Biochemist: The target is von Willebrand factor A domain-containing protein 5A from Percomorphaceae, possibly just one domain of it: MIMQAVLQDDISDPPPQDLLLQLVSLQKASGCWALDSHLADALGKTIDELRKAKPEATGNNKMEDEVWATILALIWLHGEKMDAEDEWSLLAQKALSWLQATNAPYSTKCVDVGNSLLGSKVKKEDLGL

The starting binder is a nanobody of 120 residues: EVQLVESGGGLVQPGRSLTLSCAASGFNVNYHGMGWYRQAPGKQRELVAAIRRYSTEYIDSVRGRFTISRDNAKNSIYLQMNSLRPEDTALYYCARGSGFRISLEGVKYWGQGTQVTVSS

Predicted starting complex, target first:
Amino acid sequence: MIMQAVLQDDISDPPPQDLLLQLVSLQKASGCWALDSHLADALGKTIDELRKAKPEATGNNKMEDEVWATILALIWLHGEKMDAEDEWSLLAQKALSWLQATNAPYSTKCVDVGNSLLGSKVKKEDLGL
Amino acid sequence: EVQLVESGGGLVQPGRSLTLSCAASGFNVNYHGMGWYRQAPGKQRELVAAIRRYSTEYIDSVRGRFTISRDNAKNSIYLQMNSLRPEDTALYYCARGSGFRISLEGVKYWGQGTQVTVSS
Repeated sequence: MIMQAVLQDDISDPPPQDLLLQLVSLQKASGCWALDSHLADALGKTIDELRKAKPEATGNNKMEDEVWATILALIWLHGEKMDAEDEWSLLAQKALSWLQATNAPYSTKCVDVGNSLLGSKVKKEDLGL
Repeated sequence: EVQLVESGGGLVQPGRSLTLSCAASGFNVNYHGMGWYRQAPGKQRELVAAIRRYSTEYIDSVRGRFTISRDNAKNSIYLQMNSLRPEDTALYYCARGSGFRISLEGVKYWGQGTQVTVSS
């Protein structure tokens, strides 16, 4: 009957996962992202995939991890959510300010590897890097 | 509300200079791709100059004559146009991109335009 079909379709269809909200909720107050499994989940990857792909991996340097994670988040936003740019543009500005303050010189390599990892083709200049 | 207000257009003789200004509000010009487009009579709108966070870009016909710049304190961009030619005659538009994308398909906001006419 129509009521049963409507209820079964509505009830059986969980809301779509909002990966944008998932990703932006992980941003630290400082403007960066941590390199962890929560970020990996938001990007549709495993933490091992993110760590293995990281350029210039040297020991346990938290700053280098946060730079890598933050560049990955920016690539994903520009590659996947450009249609919603107004919703995240201020958060991306905060990330760019944080990246500038760290004076991270390897952003070109991170963008190249991050594009390959995420299946994106965003230009470094279009990320504001 | 995003607004772009151009000024500085006018009628000038060939070889003279003009400076166009674009006052922006509702966003920070340092965090978006900004550009000047122009549309001559009977032609399509074309990018003239673009500025991103750390780079600028020009079409070949204006390279060396036009300079795009940004003043973060005034939240404004400028186009210094030197050695003007009759073929520079057009309606000039300030544009803001989507993020730093300032290609035509990436432009999200346009100003109303300011007319530049180069004629004897």

Where do they meet?

Structural biologist: On a largely helical surface of the target, running from H78 to Q100, together with its C-terminal stretch, K123 to L129. From the binder's CDR1, Y31 lies against target Q93 and L96. In CDR2, R52 pairs with target D126, R53 hydrogen-bonds to Q100, and Y54 rests on L129. CDR3 reaches from target E85 and D86 across to L96 and the C-terminal stretch. Numbering is sequential along each chain and follows no antibody scheme. The structures and the binding outcomes drawn from them are all computed, not measured.

Biochemist: Call the best design so far the incumbent, and build each mutant on it. How does predicted affinity respond to F100L?

Structural biologist: Predicted affinity falls steeply. Binder F100, in CDR3, nestles against target L96, D126, L127 and G128, and with leucine there is no reliable docked arrangement. Leucine is still hydrophobic, so this patch may need the breadth of a flat ring.

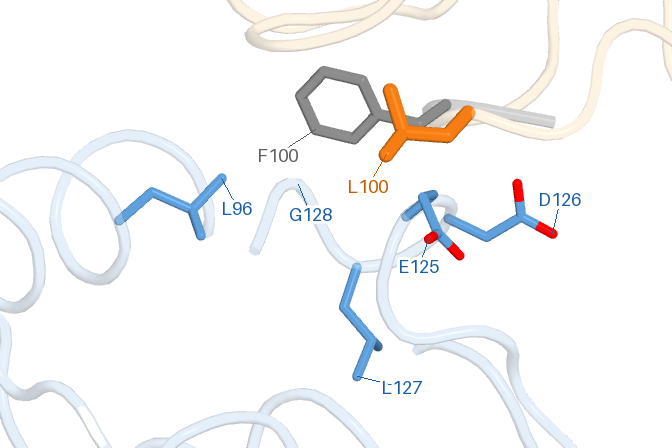
F100L overlaid on the earlier pose, with the old side chain gray, the new one orange, and target L96, E125, D126, L127 and G128 blue. Only one of the repeated predictions is pictured each time, with dashes for its possible hydrogen bonds; a bond that most other predictions lack is treated as absent in the text.

Biochemist: Should I expect G99E to leave binding intact, or alter it?

Structural biologist: Expect it to be much worse. Binder G99, in CDR3, hydrogen-bonds through its backbone to target E85, and the mutant cannot be placed with confidence. Glutamate would bring negative charge near target E85 and D126, which plausibly repel it.

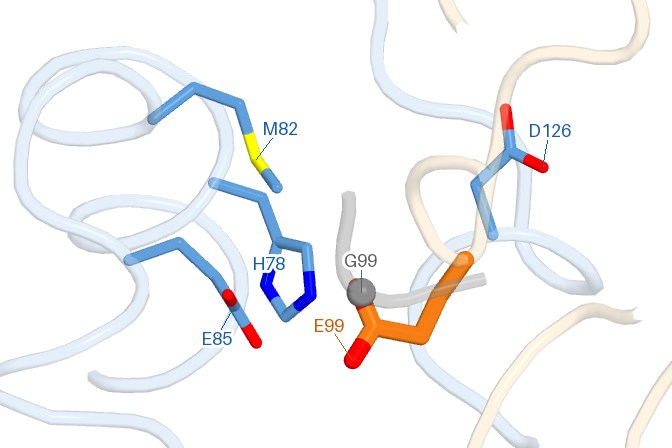
G99E overlaid on the earlier pose, with target H78, M82, E85 and D126.

Biochemist: Quick sanity check on R52N: gain, loss, or wash?

Structural biologist: A large predicted loss. Binder R52 lies along target E125 and forms a salt bridge with D126. Asparagine is short and neutral, so it probably cannot serve this acidic patch, and no convincing complex emerges.

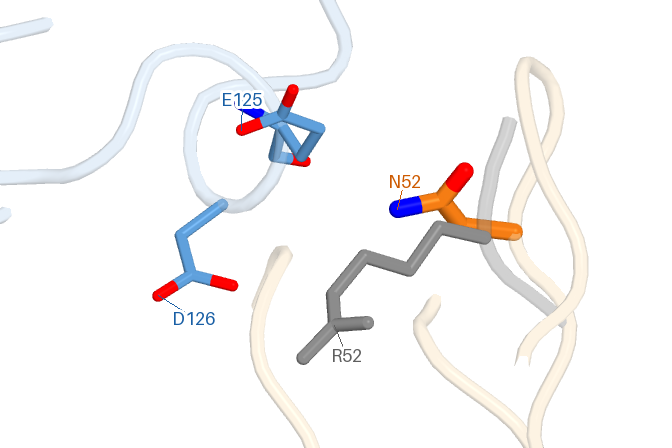
R52N overlaid on the earlier pose, with target E125 and D126.

Biochemist: Is H32L/R101K a stronger or weaker binder than the incumbent?

Structural biologist: Far weaker, as modelled. Binder H32 in CDR1 only grazes target E85, S89 and Q93, while R101 in CDR3 leans on D126. The mutant has no dependable binding mode. Leucine removes a polar ring and lysine keeps the charge without the guanidinium group, but either change could be responsible.

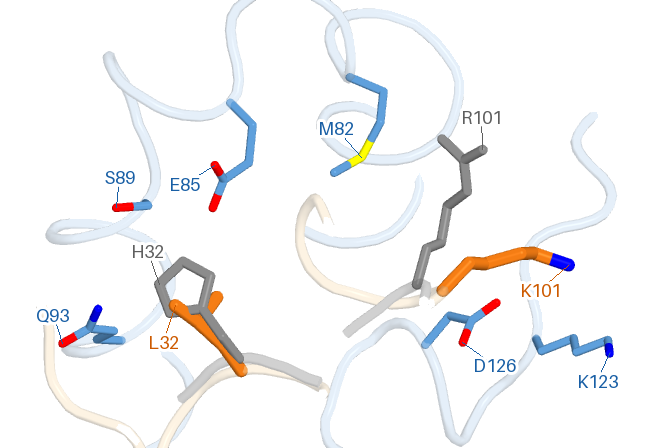
H32L/R101K overlaid on the earlier pose, with target M82, E85, S89, Q93, K123 and D126.

Biochemist: What happens to binding when the binder carries S98R?

Structural biologist: Binding is predicted to improve, and this becomes the incumbent. Serine at this CDR3 position hardly reaches target M82 and E85, whereas arginine packs against both. Its length and positive charge probably suit a methionine beside an acid. Elsewhere, binder Y31 gains a hydrogen bond to target S97, and binder R101 gains one to the backbone of target H78, along with contact with M82.

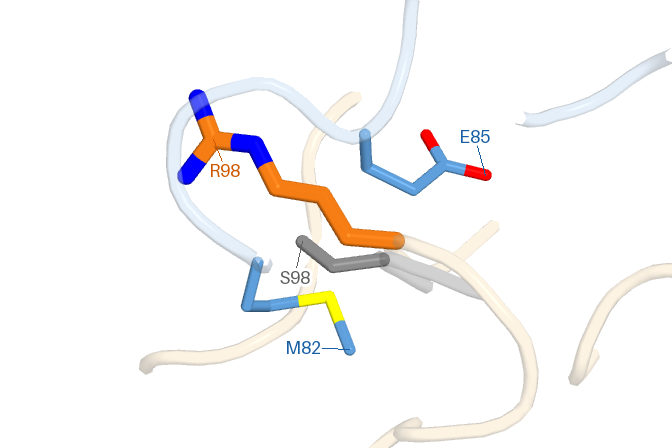
S98R with target M82 and E85.

Biochemist: Describe what R96V does to predicted affinity.

Structural biologist: Predicted affinity drops sharply. In the incumbent, binder R96 at the base of CDR3 forms a salt bridge with target E85. Valine has neither the charge nor the reach for that, which may be why the mutant finds no credible fit.

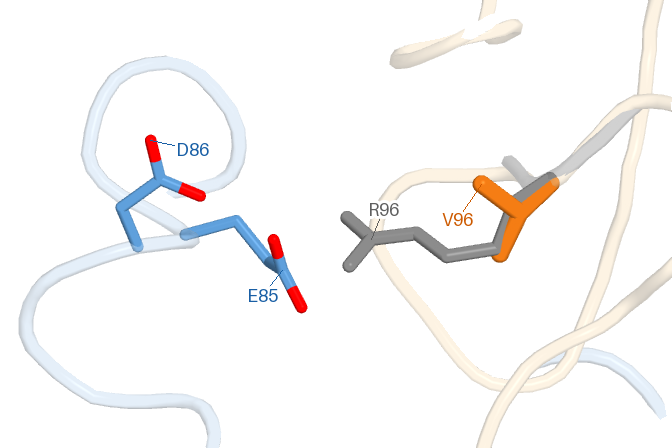
R96V overlaid on the earlier pose, with target E85 and D86.

Biochemist: Would G99Y/K108Y leave binding as it is, or shift it?

Structural biologist: Shift it, far for the worse in the prediction. Binder G99 has its backbone bond to target E85, and K108 in CDR3 has a salt bridge to D86. With both tyrosines, placement is uncertain. Crowding at 99 or the lost charge at 108 could account for that, and this pair cannot separate them.

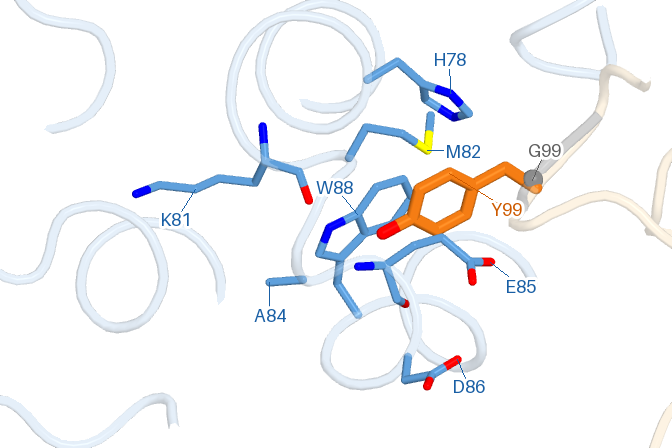
G99Y overlaid on the earlier pose, with target H78, K81, M82, A84, E85, D86 and W88.

Biochemist: And N28D/G99H: gain, loss, or wash?

Structural biologist: A predicted gain, so both changes join S98R in the incumbent. Binder position 28, in CDR1, just brushes target Q93 before and after. Binder H99 keeps the backbone bond to E85, settles against target H78, W88, A92 and L127, and hydrogen-bonds to H78 and the backbone of D126. Binder R101 gives up its bond to the H78 backbone.

My inference is that a compact polar ring fills this space without glutamate's negative charge or tyrosine's bulk. The contacts point toward H99, but neither change appears alone, so the gain belongs to the pair.

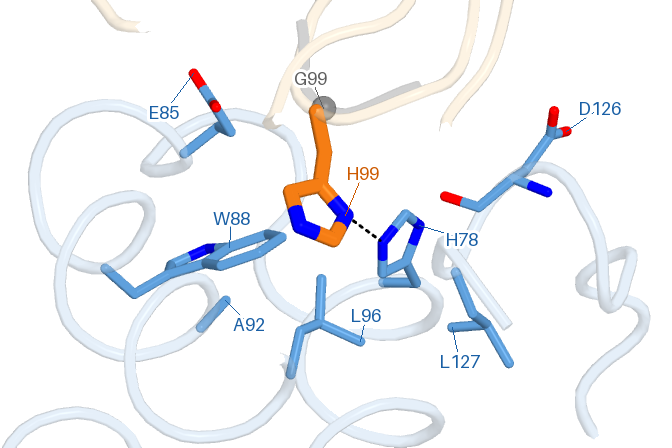
G99H with target H78, E85, W88, A92, L96, D126 and L127.

Biochemist: Is the R96H mutant stronger or weaker than the incumbent?

Structural biologist: Much weaker, by prediction. The salt bridge from binder R96 to target E85 is again at stake, and no trustworthy complex results. Histidine is polar but shorter and mostly uncharged. Taken with valine, it suggests that this position needs a long, positive side chain.

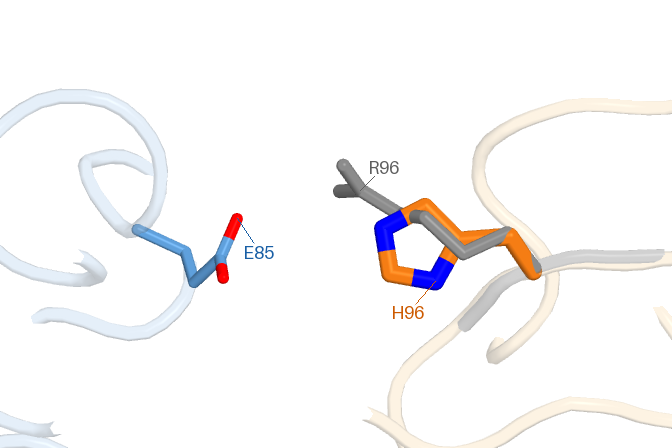
R96H overlaid on the earlier pose, with target E85.

Biochemist: How does binding fare with F100Y?

Structural biologist: It is predicted to deteriorate badly. Tyrosine touches the same target residues as phenylalanine, L96, D126, L127 and G128, but the binder shifts its position. Those contacts don't explain the loss. Perhaps the hydroxyl is hard to accommodate, which, alongside the leucine result, would imply a close match to phenylalanine's shape.

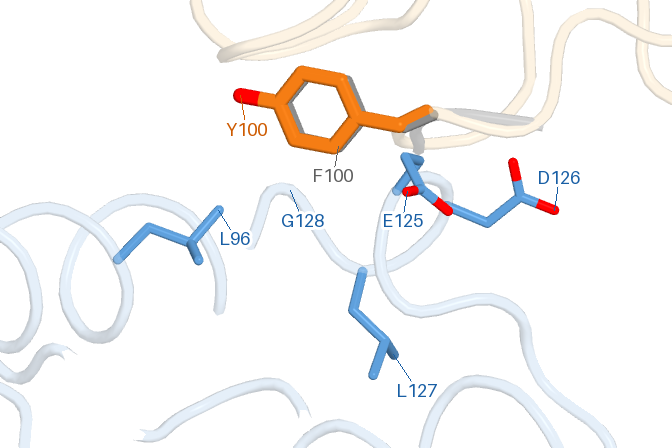
F100Y with target L96, E125, D126, L127 and G128.

Biochemist: Describe the effect of R101W on predicted affinity.

Structural biologist: Predicted affinity falls a long way. Binder R101 lies against target M82 and D126 in the incumbent, and the tryptophan mutant does not dock convincingly. A rigid, neutral indole may be a poor substitute for a flexible cation beside an aspartate.

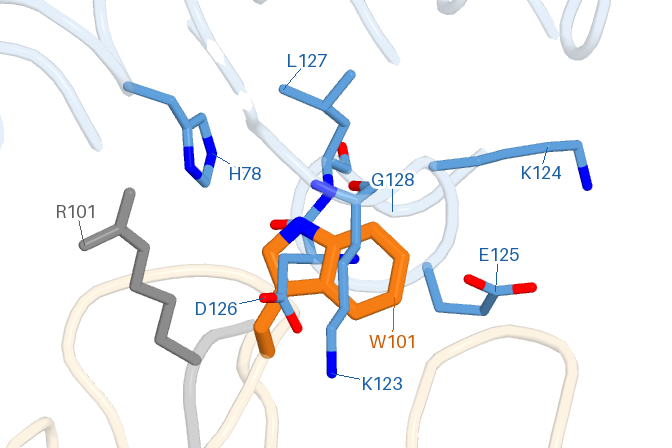
R101W overlaid on the earlier pose, with target H78 and K123 through G128.

Biochemist: Should I expect H32Y/R98E to preserve binding, or alter it?

Structural biologist: Expect it to worsen greatly. In the incumbent, binder H32 hydrogen-bonds to target E85, and R98 rests on M82 and E85. The mutant's position is unresolved. Reversing the charge beside E85 could cause repulsion, and tyrosine could spoil the hydrogen bond, but their shares are unknown.

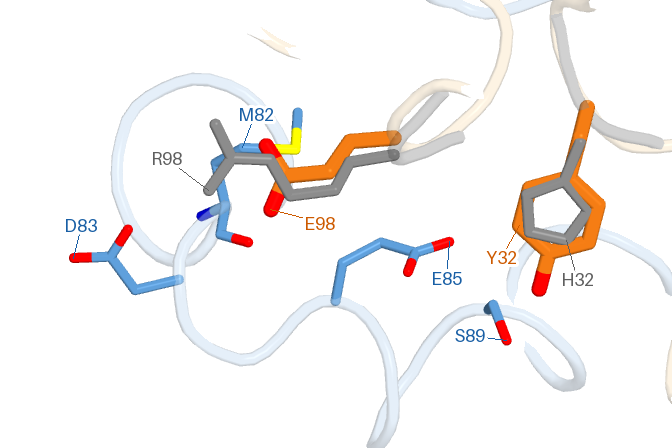
H32Y/R98E overlaid on the earlier pose, with target M82, D83, E85 and S89.

Biochemist: Quick check on R101F: gain, loss, or wash?

Structural biologist: A heavy predicted loss. Phenylalanine replaces the arginine that meets target M82 and D126, and again no reliable complex appears. Since the smaller ring also fares badly, tryptophan's size is probably not the whole problem. Charge or flexibility may matter.

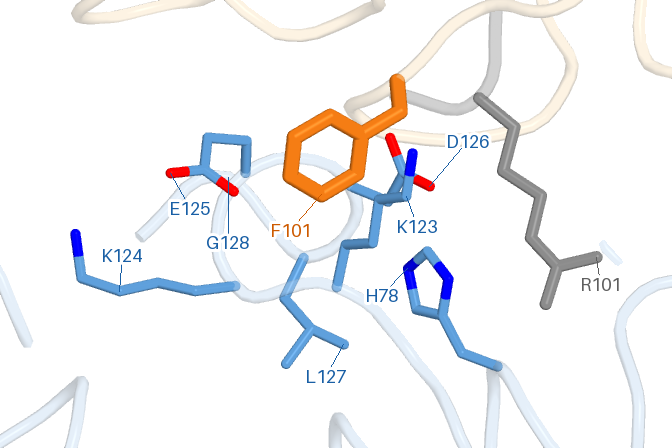
R101F overlaid on the earlier pose, with target H78 and K123 through G128.

Biochemist: Does S103E make a stronger or weaker binder than the incumbent?

Structural biologist: Stronger, as computed, and the change is carried forward. Binder S103 in CDR3 has no consistent contact, while glutamate reaches target K123 to form a salt bridge. It also sits near the like-charged target D126, and binder R101 loses contact with M82. The new charge pair seems to outweigh those costs.

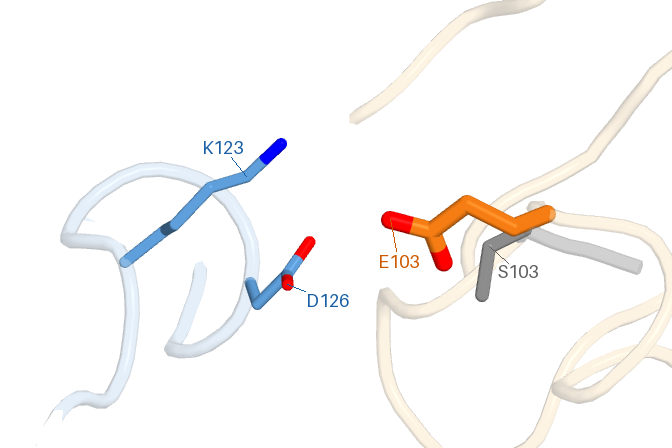
S103E with target K123 and D126.

Biochemist: What happens to binding when the binder carries Y54S?

Structural biologist: Predicted binding deteriorates severely. The ring of binder Y54 rests on target L129, which serine scarcely reaches. That leucine probably needs a broad hydrophobic partner from CDR2.

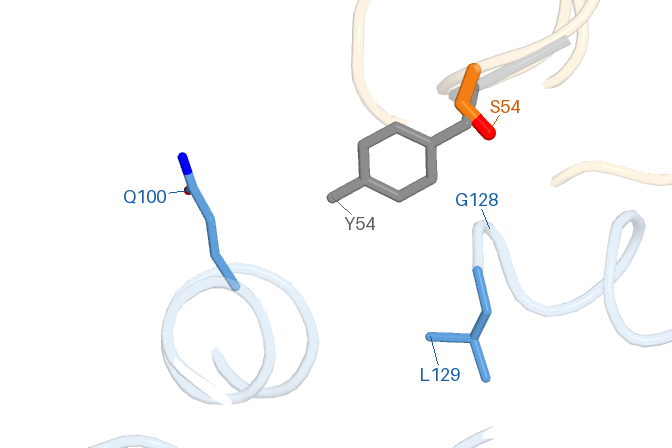
Y54S with target Q100, G128 and L129.

Biochemist: How does predicted affinity respond to S55N/F100L?

Structural biologist: Predicted affinity falls far below the incumbent's. Binder S55 in CDR2 only skims target E125, whereas asparagine packs against it and hydrogen-bonds to the backbones of E125 and L129. But binder L100 retains only D126, losing target L96, L127 and G128.

The neighbors rearrange too. Binder R52 gains a bond to the E125 backbone, and Y54 gains contact with target Q100. Binder R53 trades its bond to Q100 for one to S97 and leaves G128, while Y31 leaves target L96. F100L is the likelier cause, given its effect alone in the starting design, though S55N is never isolated. New hydrogen bonds need not mean a better interface.

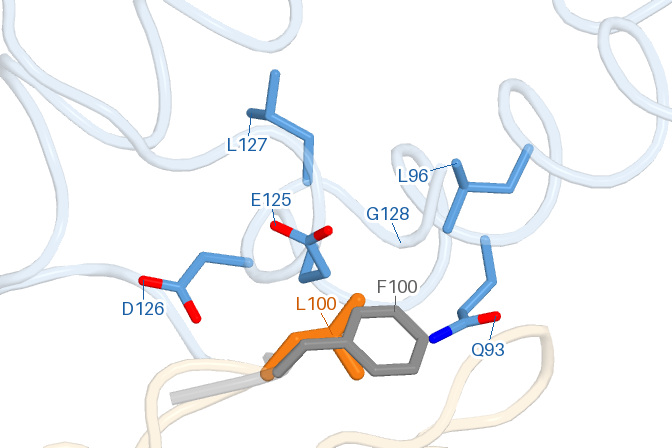
F100L with target Q93, L96, E125, D126, L127 and G128.

Biochemist: Which design comes out best overall?

Structural biologist: The one carrying N28D/S98R/G99H/S103E. It is predicted to bind far better than the start, with moderate confidence in the modelled interface. Its sequence is: EVQLVESGGGLVQPGRSLTLSCAASGFDVNYHGMGWYRQAPGKQRELVAAIRRYSTEYIDSVRGRFTISRDNAKNSIYLQMNSLRPEDTALYYCARGRHFRIELEGVKYWGQGTQVTVSS

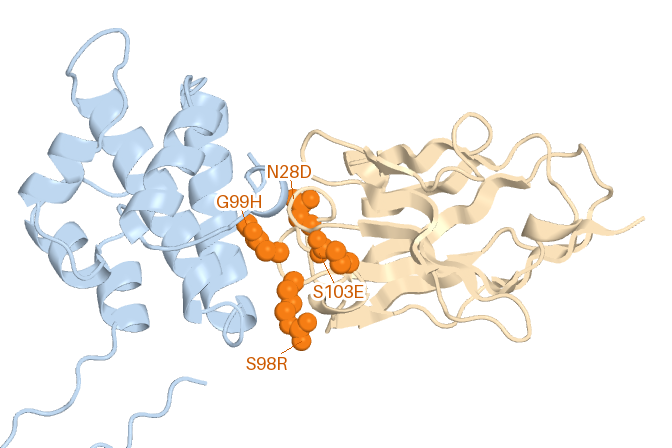
The whole final complex, with the target pale blue, the binder pale orange, and the side chains that differ from the start as orange spheres.

Biochemist: So what does this target want from a binder?

Structural biologist: The predictions favor closely fitted rings surrounded by complementary charges. In CDR3, that means phenylalanine at 100 against target L96 and L127, and histidine at 99 among H78, W88 and A92, though its benefit is seen only together with D28. Binder Y54 covers target L129, and Y31 lies over Q93 and L96.

Around these, the predictions favor binder arginines at 96 and 98 facing target E85, and at 52 and 101 facing D126, with glutamate at 103 to meet K123. The best design also keeps binder H32, R53 and K108 paired with target E85, Q100 and D86 respectively, although none of the three is changed alone.

They argue against leucine or tyrosine at 100, aromatic rings at 101, shorter neutral residues at 52 or 96, and a small side chain at 54. Acid is disfavored at 99 and possibly at 98, so on this mostly acidic site, negative charge seems best placed where a target lysine can answer it.